Designing a minibinder for a Fusarium Y3-like protein

The target is a glycan binding protein Y3-like domain-containing protein from Fusarium.

Target sequence: MKLTSFLITIGASSAAAFPNTLHKRDCHESGVTWGAEKFLALQTAQEYCDGKINRPFTTAGQYINKCVNLSSNKKMDFFLRYDSEIPADGPPHAVEKNLCTEYFHREINGCDHGGRSSYPATEGAGALTFSADPNEGNCA

Starting binder: QDLPSPPDLTPEELEARSRRLFEQFKARYESIQASGEASEEYKREMEETFRLHKAAFEEFLRAQRQ

Every structure here is computed, and every effect on binding is judged from those models rather than measured.

What happens with the binder swaps P7V, E41M and A56V? Loop residue P7 touches target N69, L70 and S71, A56 meets target F39, and E41 has no steady partner.

Prediction: Binding is weaker. V7 loses target L70, and although M41 reaches target P19, binder A38 and Y42 leave target F18. The cost may lie in either region.

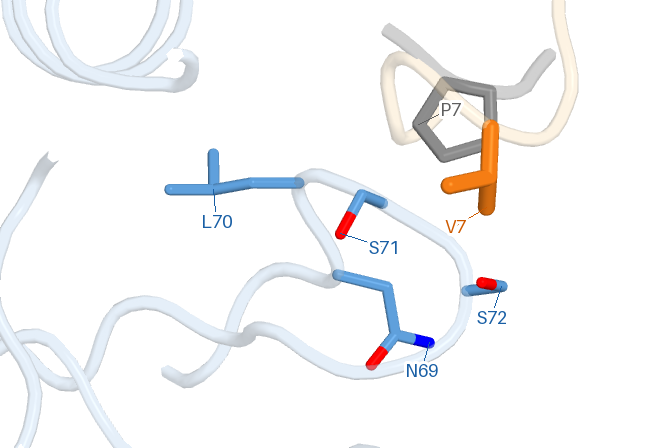
P7V beside target N69, L70 and S71, with the old side chain gray, the new one orange and target residues blue. Each close-up shows one of several predicted models, with close polar atoms joined by dashes; the description keeps to bonds found in a majority of the models.

How does the starting design fare with R17K, F25Y and F60H? R17 forms a salt bridge with target E47, F25 lies against target H105, and F60 covers target F39 and L40.

Prediction: This step is computed to be strongly unfavorable. K17 and Y25 keep their partners, but H60 loses target L40, and binder D2 and L3 lose contacts. Polar histidine may suit that hydrophobic patch poorly.

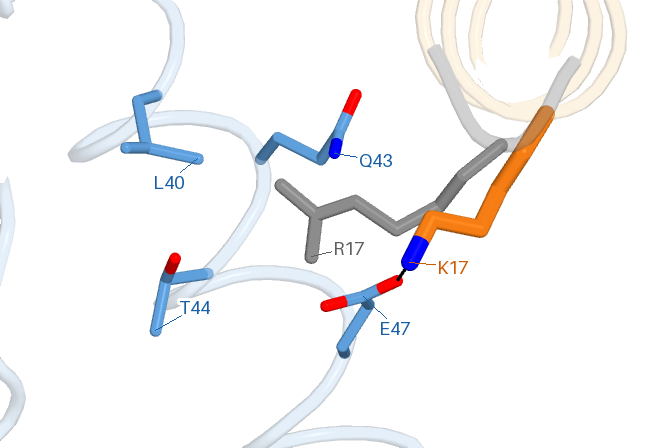
R17K near target Q43 and E47.

What about S5L, L21M and E45D? S5 touches target N69, L21 spans target Q43, Q46 and E47, and E45 pairs with target R106.

Prediction: A much weaker binder is expected. D45 keeps the salt bridge, but the pose shifts, M21 loses target E47, and L5 meets target L40 while binder P6 leaves L40 and L70. The new leucine may displace the loop.

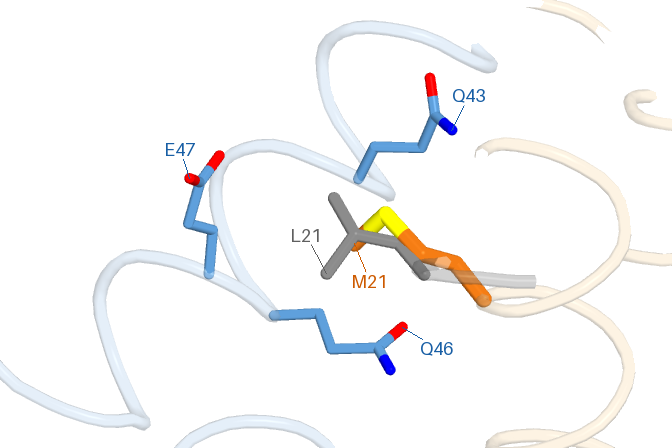
L21M with target Q43, Q46 and E47.

What follows from L14I and E45Y? In the first helix L14 contacts target L40, and in the second E45 bridges to target R106.

Prediction: Binding is far weaker. The binder shifts, I14 has no steady partner, and Y45 rests against target E102. Losing both a hydrophobic contact and a charge pair plausibly explains the drop.

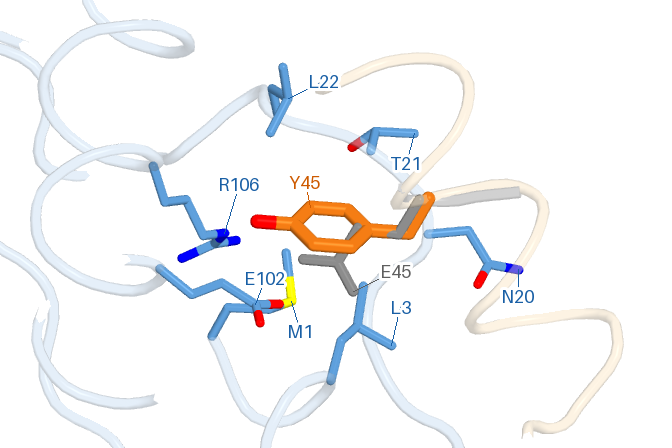
E45Y near target E102 and R106, with the old binder laid onto the new pose.

Where do P6F and Y42F lead? P6 sits against target L40 and L70, while Y42 touches target F18 and P19 and hydrogen-bonds to E102.

Prediction: The pair is computed to be favorable and becomes the running best. F6 adds target V68 and a backbone hydrogen bond with N69, while F42 lies against target L99 and E102. Phenylalanine probably fills the hydrophobic patch better and, unlike proline, offers a backbone NH, though neither swap is tested alone.

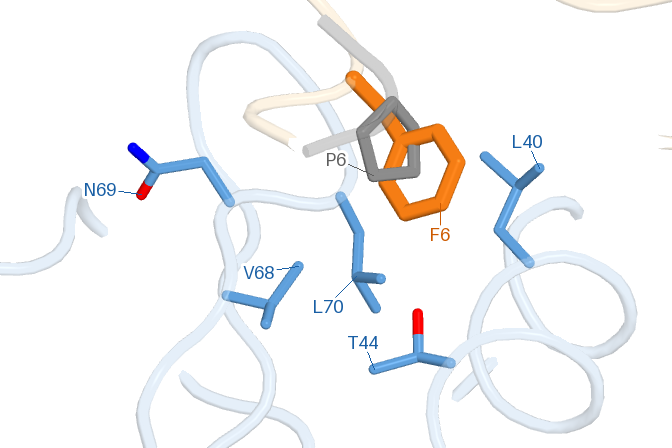
P6F among target L40, V68, N69 and L70.

What do D2N, F6L and F60V do to this design? D2 only grazes target E47, F6 occupies the target's L40, V68 and L70 patch, and F60 touches target F39.

Prediction: The expected binder is far weaker, and the model cannot place it reliably. Shrinking both aromatic side chains may remove too much hydrophobic surface.

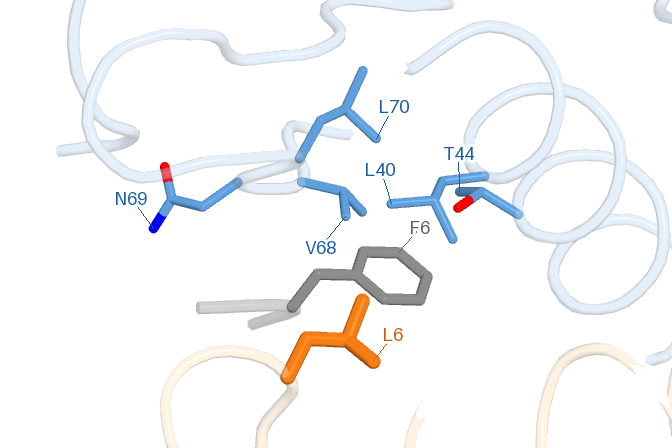
F6L near target L40, V68 and L70, with the variant laid onto the earlier pose.

How about S18L, F25K and T49S? S18 hydrogen-bonds to target Q43, F25 contacts target Q46, T101 and H105, and T49 hydrogen-bonds to target E102.

Prediction: Binding weakens sharply. K25 gains a salt bridge with target E102 and S49 bonds to E102 and R106, but L18 loses the bonds to target Q43. The pose shifts and the binder's loop loses contacts, which apparently outweighs the polar gains.

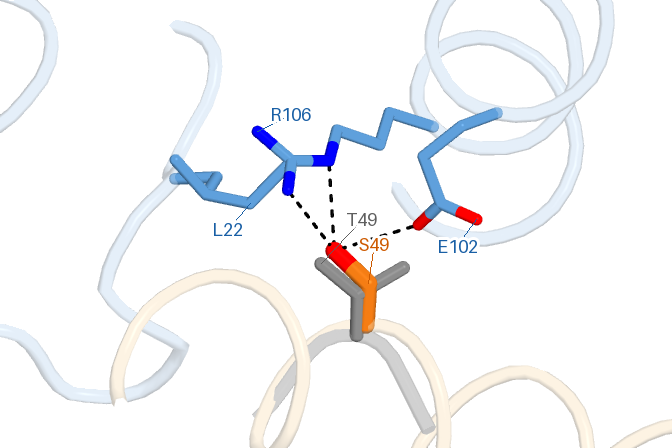
T49S near target E102 and R106, with the old binder laid onto the new pose.

What is the effect of L21E, F42H and H53N? L21 meets target Q43 and Q46, F42 touches target L99 and E102, and H53 rests against target L42.

Prediction: A stronger binder is expected, and it becomes the running best. In a shifted pose, E21 adds a hydrogen bond to target Q46, H42 bonds to target E102, and N53 bonds to target H105 and N109. Together these polar matches seem to outweigh placing E21 near the like-charged target E47.

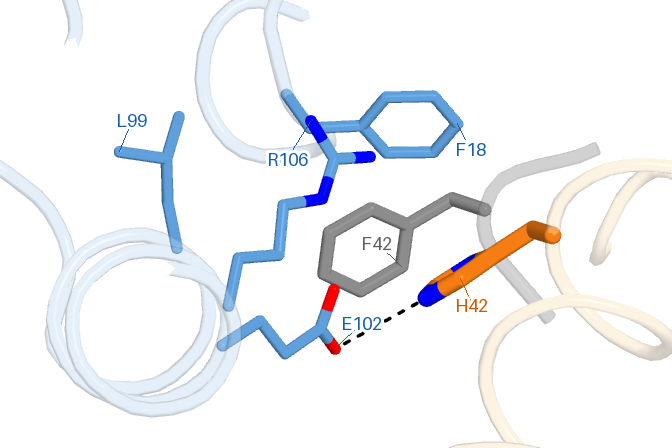
F42H with target F18, L99 and E102.

What comes of adding M46Q and A56L? Binder M46 touches target E102, and A56 sits against target K38 and F39.

Prediction: These swaps are computed to be highly unfavorable, leaving no dependable placement. Leucine may crowd a spot suited to alanine, consistent with the earlier step containing A56V, though M46Q could also be responsible.

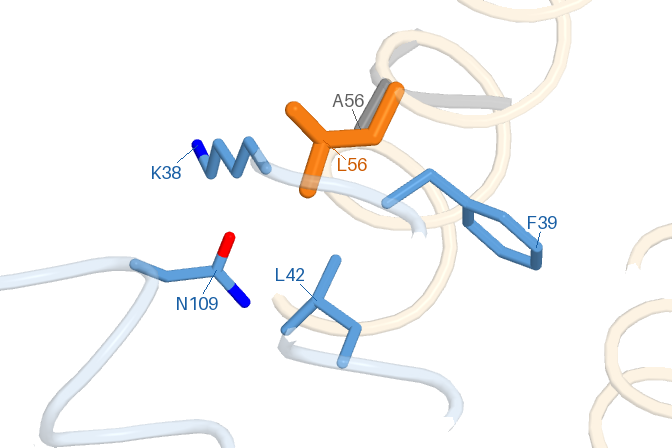
A56L near target K38 and F39, with the variant laid onto the earlier pose.

What happens with P7H and R28S? P7 contacts target N69 and S71, while R28 touches target N98 and pairs with E102.

Prediction: Binding is about the same, so the running best stays. H7 has no steady partner and S28 merely brushes target N98. The lost contacts appear dispensable, or are offset as binder L3 and E41 reach target K52 and N20, respectively.

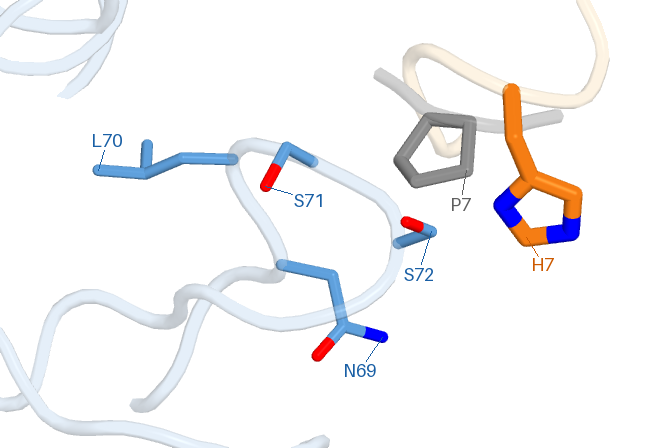
P7H beside target N69 and S71.

How do D2G, P7I and N53H fare? D2 now pairs with target K66, P7 meets target N69 and S71, and N53 bonds to target H105 and N109.

Prediction: The result is expected to be a weaker binder. G2 loses the salt bridge, I7 keeps only target S71, and H53 touches target F39 and L42 without asparagine's hydrogen bonds. Since position 7 can lose contacts harmlessly, the missing polar interactions are likelier causes.

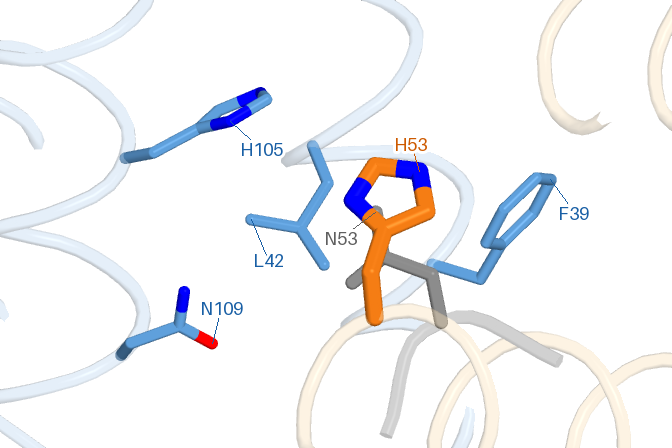
N53H among target F39, L42, H105 and N109.

What about S5A with P7T? S5 skims target N69, and P7 lies along target N69 and S71.

Prediction: The step is computed to be roughly neutral and is not kept. Neither new residue holds a steady contact, and binder F6 loses target V68. The side chains flanking F6 seem to contribute little.

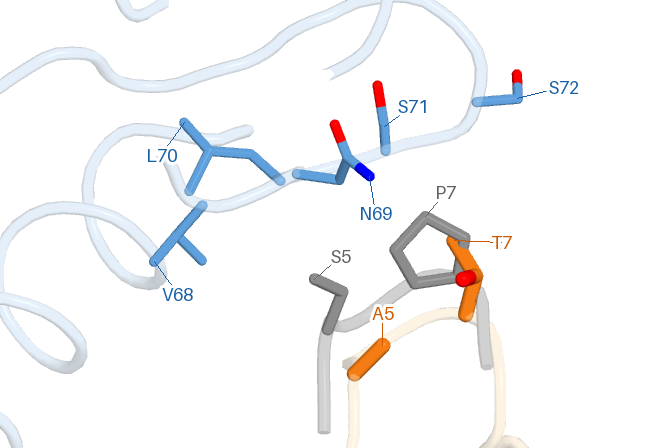
S5A and P7T near target V68, N69 and S71.

Where do L52E and F57D take the running best? In the second helix, L52 touches target N109 and F57 lies against target F39.

Prediction: Binding is much weaker, with no trustworthy arrangement of the complex. Replacing an aromatic ring with a charge beside target F39 is a plausible cause, although L52E may contribute.

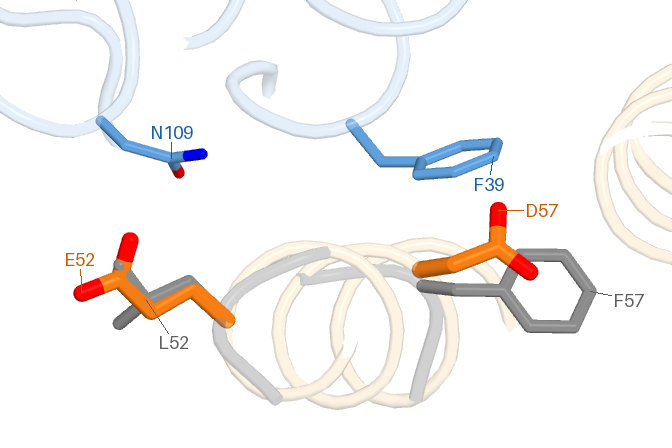
L52E and F57D near target N109 and F39, with the variant laid onto the earlier pose.

What follows from F6Y, L52V and N53E? F6 contacts target L40, Q43, V68 and L70, L52 meets target N109, and N53 bonds to target H105 and N109.

Prediction: A far weaker binder is expected, again without a reliable pose. Tyrosine's hydroxyl may fit the hydrophobic patch badly, and glutamate lacks asparagine's hydrogen-bond donor, but the causes cannot be separated.

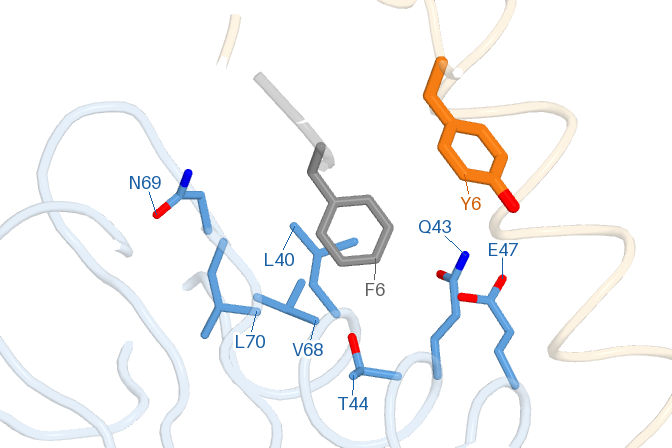
F6Y near target L40, Q43, V68 and L70, with the variant laid onto the earlier pose.

What do F25W and L52S do? F25 rests against target H105, and L52 against target N109.

Prediction: Binding hardly changes, and the running best stands. W25 keeps target H105 and adds Q46, while S52 still reaches target N109. Position 52 apparently does not need leucine's bulk.

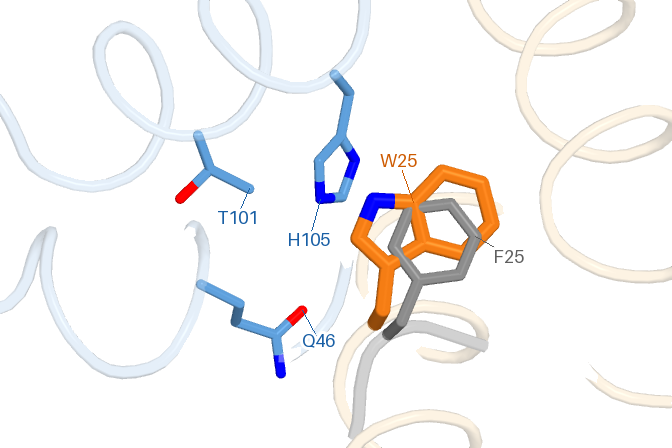
F25W with target Q46 and H105.

How about F25I, L52Y and F57Y? The old residues touch target H105, N109 and F39, respectively.

Prediction: The swaps are computed to be about neutral and are not carried forward. Each keeps its partner, and I25 also reaches target F39. Position 25 evidently works without a ring, while Y57 preserves an aromatic contact.

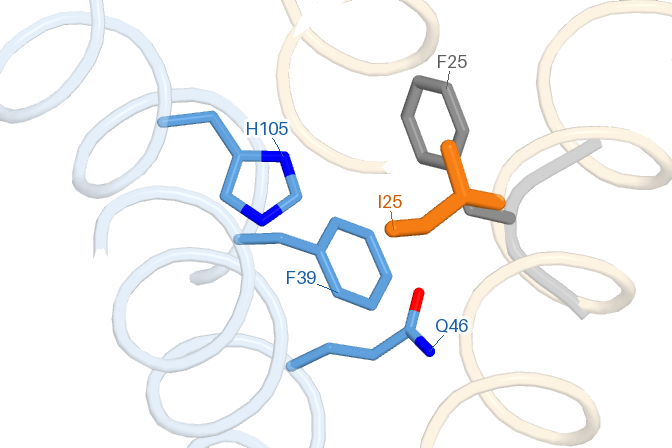
F25I with target F39 and H105.

What comes of E21Q, F25Y and F57Y? E21 hydrogen-bonds to target Q46 near E47, F25 meets target H105, and F57 meets target F39.

Prediction: Binding is weaker. Q21 keeps the bonds without the charge repulsion and both tyrosines keep their partners, but binder N53 loses its bond to target N109. F57Y was tolerated before, so suspicion falls on the other swaps, though the contacts explain little.

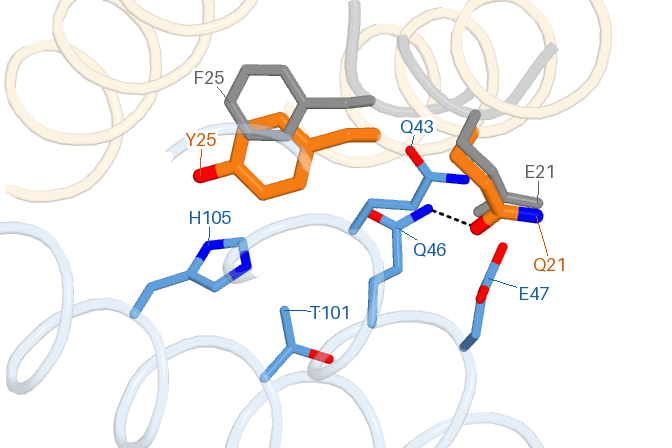
E21Q and F25Y near target Q46, E47 and H105.

The best design overall carries P6F, L21E, Y42H (by way of F42) and H53N. Its modelled interface is confident, and its predicted binding is much stronger than the starting binder's.

Final binder: QDLPSFPDLTPEELEARSRREFEQFKARYESIQASGEASEEHKREMEETFRLNKAAFEEFLRAQRQ

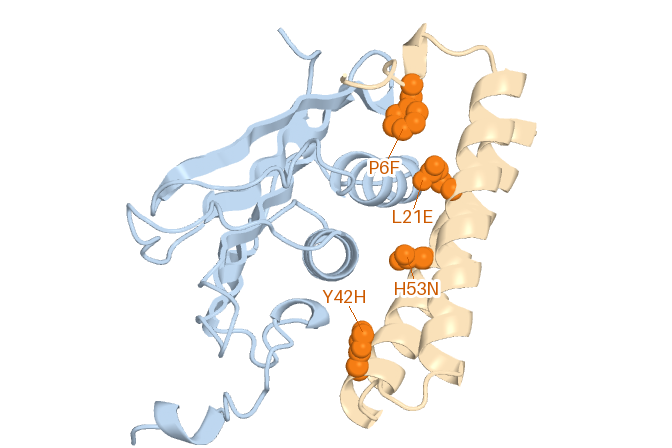
The final complex, with the target pale blue, the binder pale orange and side chains that differ from the start as orange spheres.

What does this target want from a binder? The predictions, all from combined swaps, favor phenylalanine at binder position 6 against target L40, V68 and L70, aromatic rings at 57 and 60 against target F39, and a small alanine at 56. On polar surfaces they favor hydrogen-bond partners: binder S18 for target Q43, E21 for Q46, H42 for E102, and N53 for H105 and N109. The best design also retains salt bridges from binder D2, R17 and E45 to target K66, E47 and R106, respectively.

Binder positions 5, 7, 28 and 52 accept some changes, and 25 accepts tryptophan or isoleucine. The predictions argue against leucine or tyrosine at 6, tyrosine or lysine at 25, extra bulk at 56, charge at 57, smaller residues at 60, and giving up the hydrogen bonds at 18 and 53.